# Tuning an antibody against a PadR regulator

Target, a Cytophagales protein containing a PadR transcription regulator N-terminal domain: MKKLKLGAFEELVLLTTGVLQDNAYGVTIKLELEEQLNKSISLGALYSALQRLEEKGWVNSRIGGITEKQGGRRKQYFDITKEGMSILDEVRAMRNSLFDRLPQAKINLIKP

Starting antibody Fv: VH: EVTLKESGPALVKPTQTLTLTCTFSGFSLSTGGKKVGWIRQPPGKALEWLANISYNDQKFYNPSLKNRLTISKDTSKNQVVLTMTNMDPVDTATYYCARIVIGTARVWGQGTMVTVSS VL: DIQMTQSPSSLSASVGDRVTITCLASEDIEFRLAWYQQKPGKAPKLLIYAADDLESGVPSRFSGSGSGTDYTLTISSLQPEDFATYYCQQFNVFPFTFGGGTKVEIK

Residues are numbered sequentially along each chain, without an antibody numbering scheme. The site ran along a target helix bearing Tyr47, Gln51, Glu54 and Glu55, and spread onto strands carrying Asn60, Ile63, Gln76 and Phe78.

Every structure and binding outcome here was computed, and none was measured. Each round mutated the best design so far, called the baseline, which was replaced only when a variant outranked it.

## Glu83 and the strands

In round 1, the complex bearing heavy-chain p.Gly32Asn and light-chain p.Phe96Gly was predicted to be far looser than the baseline. The backbone of Gly32 had hydrogen-bonded to target Glu83, and Phe96 had rested against target Gln76. The variant could not be placed reliably, so either loss of the ring or crowding at the glycine is only a possible cause.

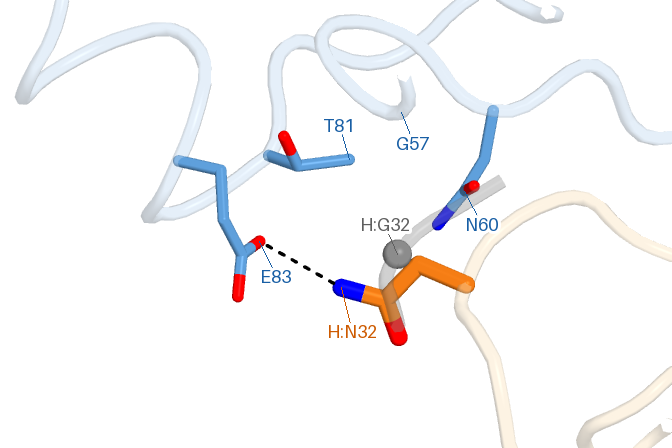
Heavy-chain p.Gly32Asn near target Thr81 and Glu83, with the old side chain gray, the new one orange and target residues blue. Dashes in these pictures mark polar contacts in a single prediction; the text counts only contacts that most of the models share.

In round 2, heavy-chain p.Gln58Glu/p.Phe60Leu seemed favorable to predicted binding. Leucine packed against target Ile63 as phenylalanine had, while Glu58 only grazed the strand. Two aliphatic side chains may fit together well, but the contacts did not explain the gain. Both mutations entered the baseline.

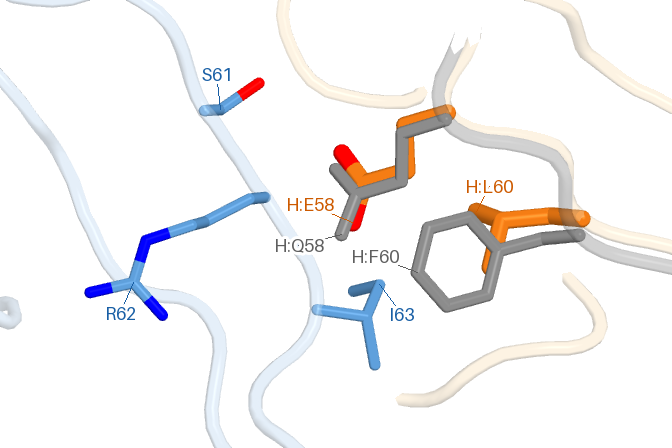
Heavy-chain p.Gln58Glu/p.Phe60Leu beside target Ser61, Arg62 and Ile63.

## Charged and polar contacts along the helix

In round 3, the expected effect of heavy-chain p.Ile102Lys/p.Arg106His with light-chain p.Asp53Gln was much weaker binding. Ile102 had nestled against target Leu50 and Phe78, Arg106 had formed a salt bridge with target Glu55, and Asp53 had hydrogen-bonded to target Ser48. No dependable arrangement emerged, perhaps because a charge entered a greasy patch while another was taken from its partner.

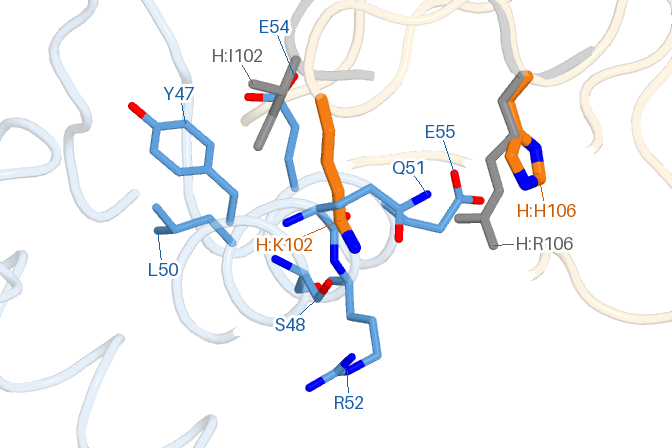
Heavy-chain p.Ile102Lys/p.Arg106His overlaid on the baseline pose, near target Leu50, Glu54 and Glu55.

Carrying heavy-chain p.Lys35Ser and light-chain p.Glu55Gln, the round 4 antibody was modelled as a far weaker binder, with an uncertain position. Lys35 had paired with target Glu54 and hydrogen-bonded to target Asn60 and Ser61, a network that a short, neutral serine probably cannot span. Light-chain Glu55 had bonded to target Gln51, so its replacement may also have hurt.

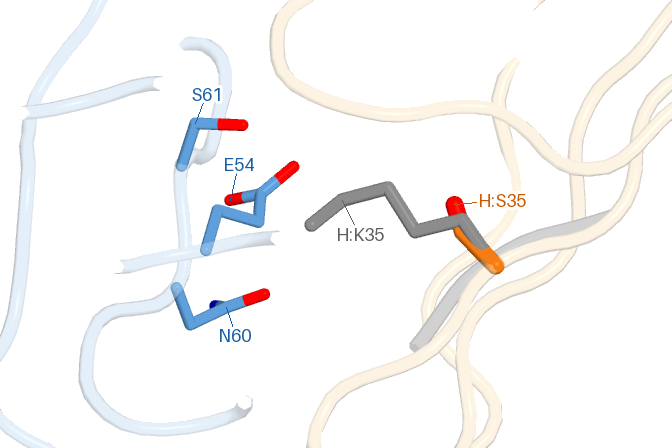
Heavy-chain p.Lys35Ser overlaid on the baseline pose, with target Glu54, Asn60 and Ser61.

Round 5, heavy-chain p.Glu58Gln with light-chain p.Arg32Lys, brought essentially no predicted change. Lysine kept arginine's hydrogen bond and packing with target Tyr47, and the restored Gln58 stayed peripheral. This hinted that heavy-chain Leu60 mattered more in round 2, though it was never tested alone.

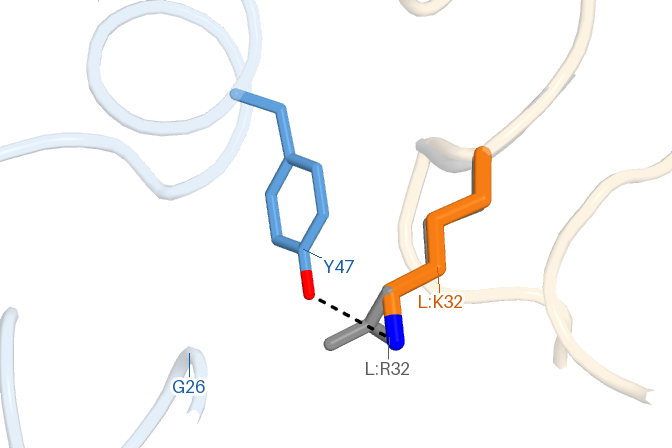
Light-chain p.Arg32Lys beside target Gly26 and Tyr47.

In round 6, the complex with heavy-chain p.Lys34Arg/p.Arg99Tyr was computed to be looser than the baseline. Arg34 kept the bond to the backbone of target Glu55 and added one to that of target Lys56. Tyr99, however, exchanged a salt bridge with target Glu55 for a hydrogen bond to its backbone, plausibly a poor trade beside an acidic patch.

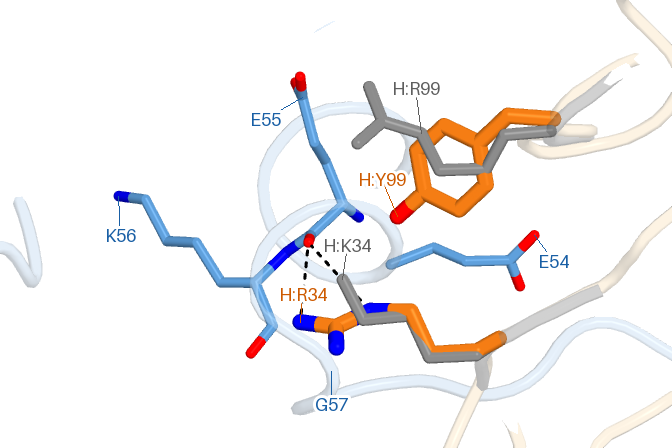
Heavy-chain p.Lys34Arg/p.Arg99Tyr near target Glu54, Glu55 and Lys56.

In round 7, heavy-chain p.Tyr55Leu/p.Arg99Gly with light-chain p.Tyr49Arg appeared highly unfavorable to predicted binding. Tyr55 had leaned on target Asn60, and Tyr49 on target Ser48 and Gln51. Removing both rings along with the Arg99 salt bridge may have been too much, but the structure was too uncertain to tell.

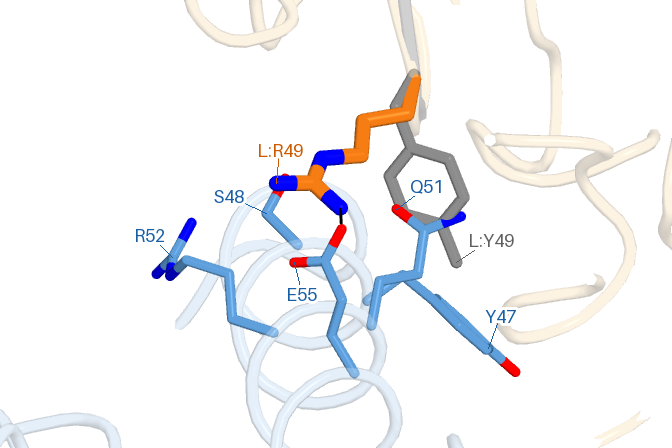
Light-chain p.Tyr49Arg near target Ser48, Gln51 and Arg52.

## Around Tyr47 and Phe78

In round 8, light-chain p.Tyr49Met/p.Ala50Val was expected to make binding neither stronger nor weaker. Met49 kept contact with target Gln51 but let go of Ser48, while the larger Val50 reached target Gly44 and Tyr47. Light-chain Glu55 also lost its bond to target Gln51, so gains and losses may have cancelled.

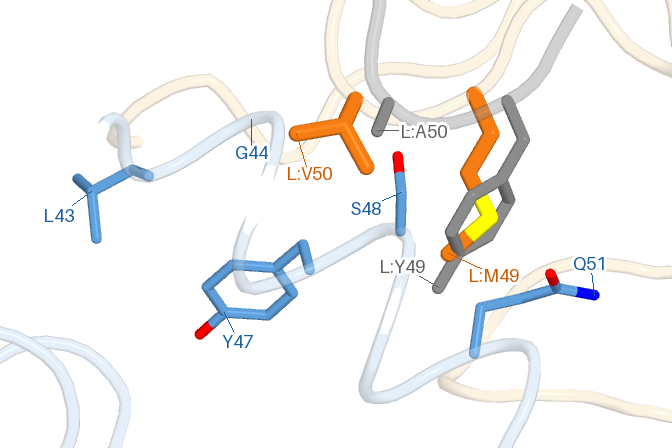
Light-chain p.Tyr49Met/p.Ala50Val along target Gly44, Tyr47, Ser48 and Gln51.

With heavy-chain p.Ile100Lys/p.Ile102Val, the round 9 antibody was predicted to be a stronger binder. Val102 kept the backbone bond to target Glu54 and the packing against Phe78, giving up target Leu50, Gln51 and Ser61 while gaining Tyr47. Lys100 only skimmed target Glu54, as isoleucine had, though its positive charge may suit that neighborhood. Both mutations were carried forward, their separate contributions unknown.

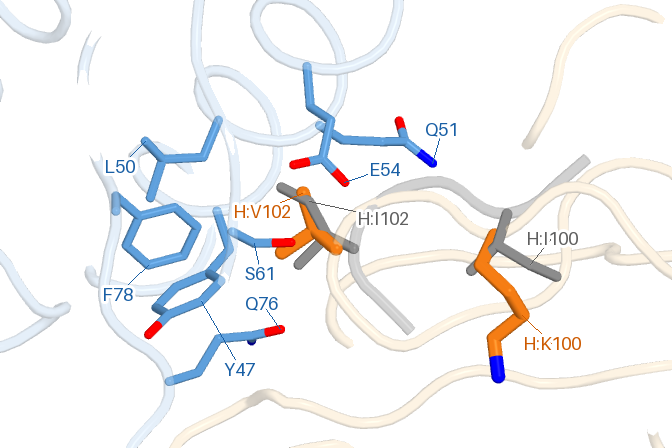
Heavy-chain p.Ile100Lys/p.Ile102Val among target Tyr47, Glu54 and Phe78.

Round 10, heavy-chain p.Val102Met with light-chain p.Arg32Leu/p.Val93Ser, came out about level with the baseline in the prediction. Met102 left target Tyr47 for Leu50 and Gln51 and added a backbone bond to target Gln76, while Ser93 settled against target Arg73. Leu32 could not hydrogen-bond to target Tyr47, and other light-chain packing fell away, possibly offsetting the gains.

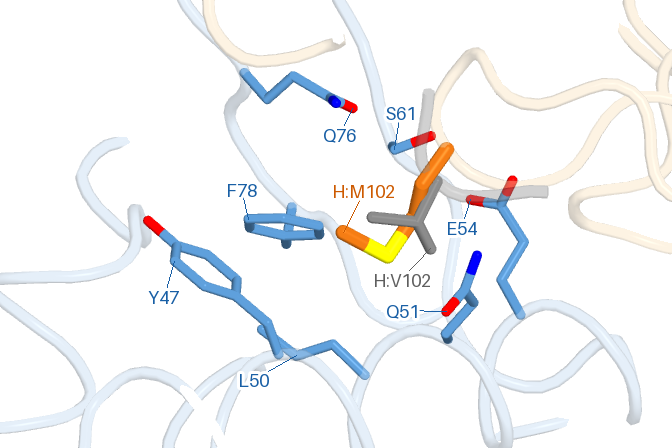
Heavy-chain p.Val102Met among target Leu50, Gln51, Gln76 and Phe78.

In round 11, the complex bearing light-chain p.Arg32Leu/p.Phe91Gln was modelled as about as tight as the baseline. Leu32 still touched target Tyr47 without the hydrogen bond, suggesting that bond was dispensable. Gln91 gave up phenylalanine's packing against the same tyrosine and bonded through its backbone to target Gln76.

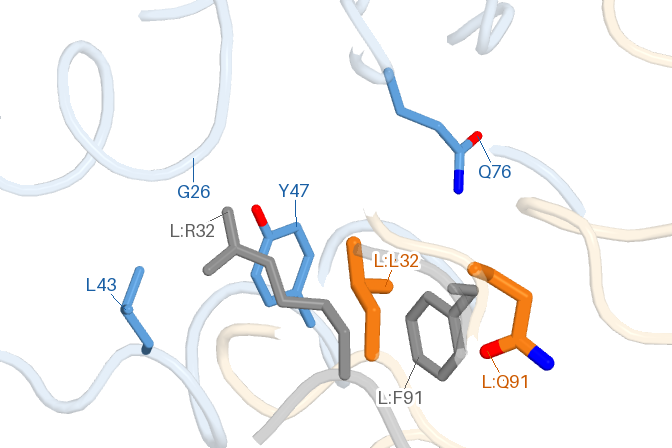
Light-chain p.Arg32Leu/p.Phe91Gln near target Tyr47 and Gln76.

## The middle of the helix and the rim

In round 12, heavy-chain p.Val101Lys with light-chain p.Phe94Gln looked very unfavorable to computed binding. Val101 had lain against target Gln51 and Glu54, and Phe94 against target Ile63 and Arg74. The variant found no convincing placement, perhaps because flexible polar side chains could not replace that nonpolar packing.

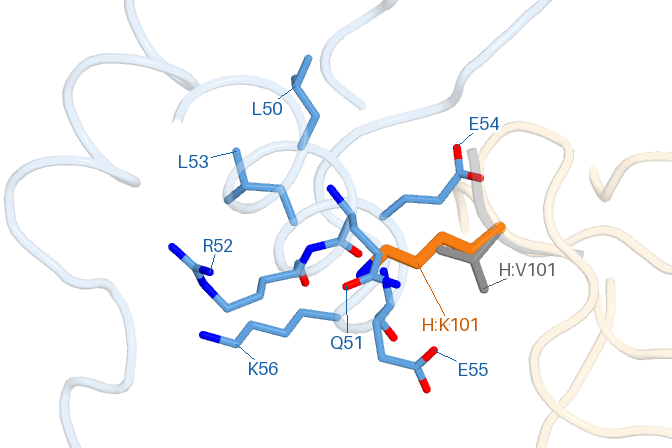
Heavy-chain p.Val101Lys overlaid on the baseline pose, by target Gln51, Glu54 and Glu55.

In round 13, the predicted effect of heavy-chain p.Ser54Gln/p.Val102Met was weaker binding. Ser54 had made no steady contact, whereas Gln54 brushed target Asn60 and Ser61. Met102 packed as in round 10 but lacked the bond to target Gln76, and light-chain Tyr49 and Phe91 lost touch with target Tyr47. The bulkier glutamine may have disturbed the fit, although it was not isolated.

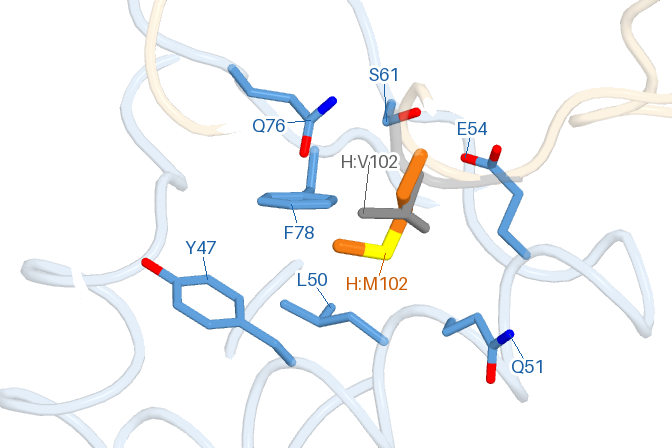
Heavy-chain p.Val102Met beside target Tyr47, Leu50 and Phe78.

Carrying heavy-chain p.Gly32Lys/p.Lys100Asn and light-chain p.Phe31Tyr, the round 14 antibody was expected to bind far more weakly. Gly32 had bonded to target Glu83, while the other two positions had made only glancing contacts. The new contacts could not be trusted, but bulk at 32 and lost charge at 100 were both plausible causes.

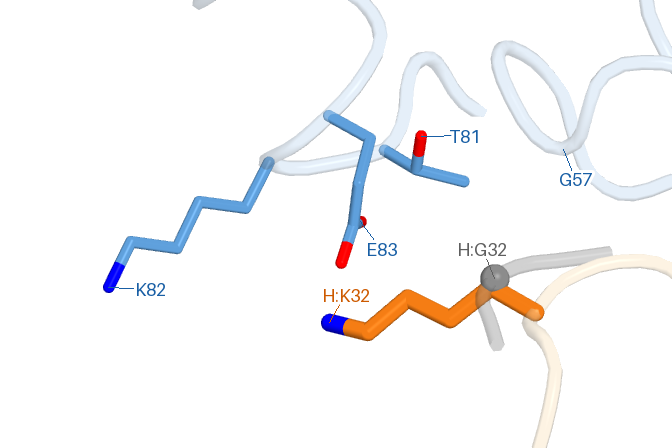
Heavy-chain p.Gly32Lys near target Thr81, Lys82 and Glu83.

Round 15, heavy-chain p.Val102Met with light-chain p.Arg32Leu/p.Phe91Tyr, was a predicted improvement. Met102 again met target Leu50, Gln51 and Phe78, and Leu32 stayed against target Tyr47. Where Phe91 had touched that tyrosine, Tyr91 packed against and hydrogen-bonded to target Gln51, and its backbone bonded to target Gln76. Heavy-chain Thr104 also gained a bond to target Gln51 as light-chain Glu55 lost its own. Comparison with round 10 pointed toward the new hydroxyl, though that variant also differed at light-chain 93. All three mutations were kept.

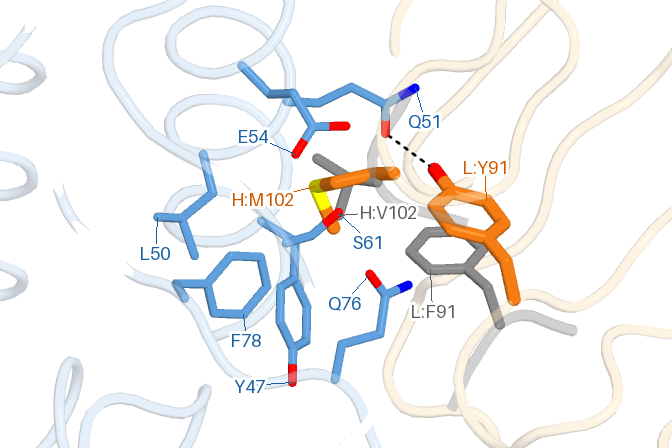
Heavy-chain p.Val102Met and light-chain p.Phe91Tyr around target Tyr47, Gln51, Gln76 and Phe78.

In round 16, the complex with heavy-chain p.Gly32Ser/p.Arg106Lys was computed to be much like the baseline. Ser32 maintained a bond to target Glu83 and touched target Thr81, while Lys106 preserved the salt bridge with target Glu55. Keeping one residue small and the other positive apparently sufficed.

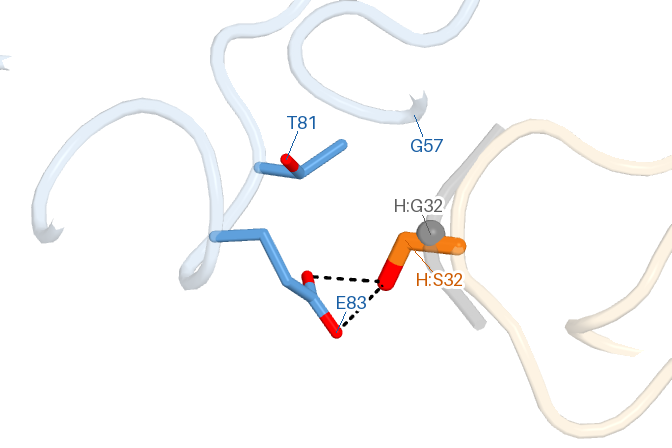
Heavy-chain p.Gly32Ser near target Gly57, Thr81 and Glu83.

## The whole interface

The best design came from round 15 and was predicted to bind far better than the start. It carried heavy-chain p.Gln58Glu/p.Phe60Leu/p.Ile100Lys/p.Ile102Met and light-chain p.Arg32Leu/p.Phe91Tyr.

Its sequence: VH: EVTLKESGPALVKPTQTLTLTCTFSGFSLSTGGKKVGWIRQPPGKALEWLANISYNDEKLYNPSLKNRLTISKDTSKNQVVLTMTNMDPVDTATYYCARKVMGTARVWGQGTMVTVSS VL: DIQMTQSPSSLSASVGDRVTITCLASEDIEFLLAWYQQKPGKAPKLLIYAADDLESGVPSRFSGSGSGTDYTLTISSLQPEDFATYYCQQYNVFPFTFGGGTKVEIK

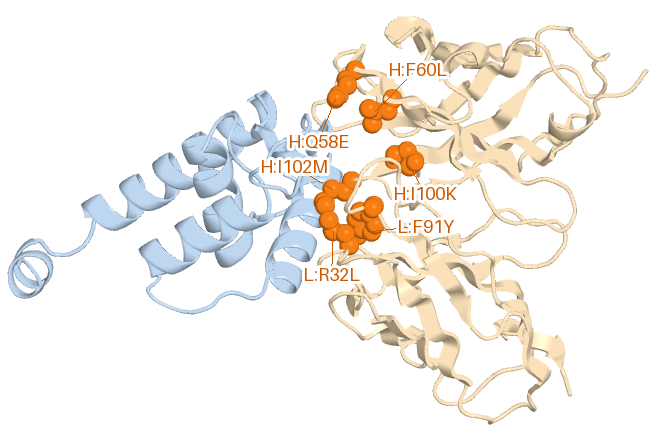
The final complex, with the target pale blue, the antibody pale orange and side chains that differ from the start as orange spheres.

Against this target, the predictions favored positive side chains at heavy-chain 35, 99 and 106, and possibly 100, facing target Glu54 and Glu55. They favored nonpolar residues at heavy-chain 101 and 102 against the helix and target Phe78, and at heavy-chain 60 and light-chain 94 and 96 around target Ile63. Tyrosine at light-chain 91 appeared to suit target Gln51, while light-chain 32 accepted arginine, lysine or leucine against target Tyr47.

Because mutations came in groups, these preferences remain inferences. Within that limit, the predictions argued against removing the salt bridges to the acidic patch, putting lysine at heavy-chain 101 or 102, stripping the rings from light-chain 94 or 96, or going larger than serine at heavy-chain 32.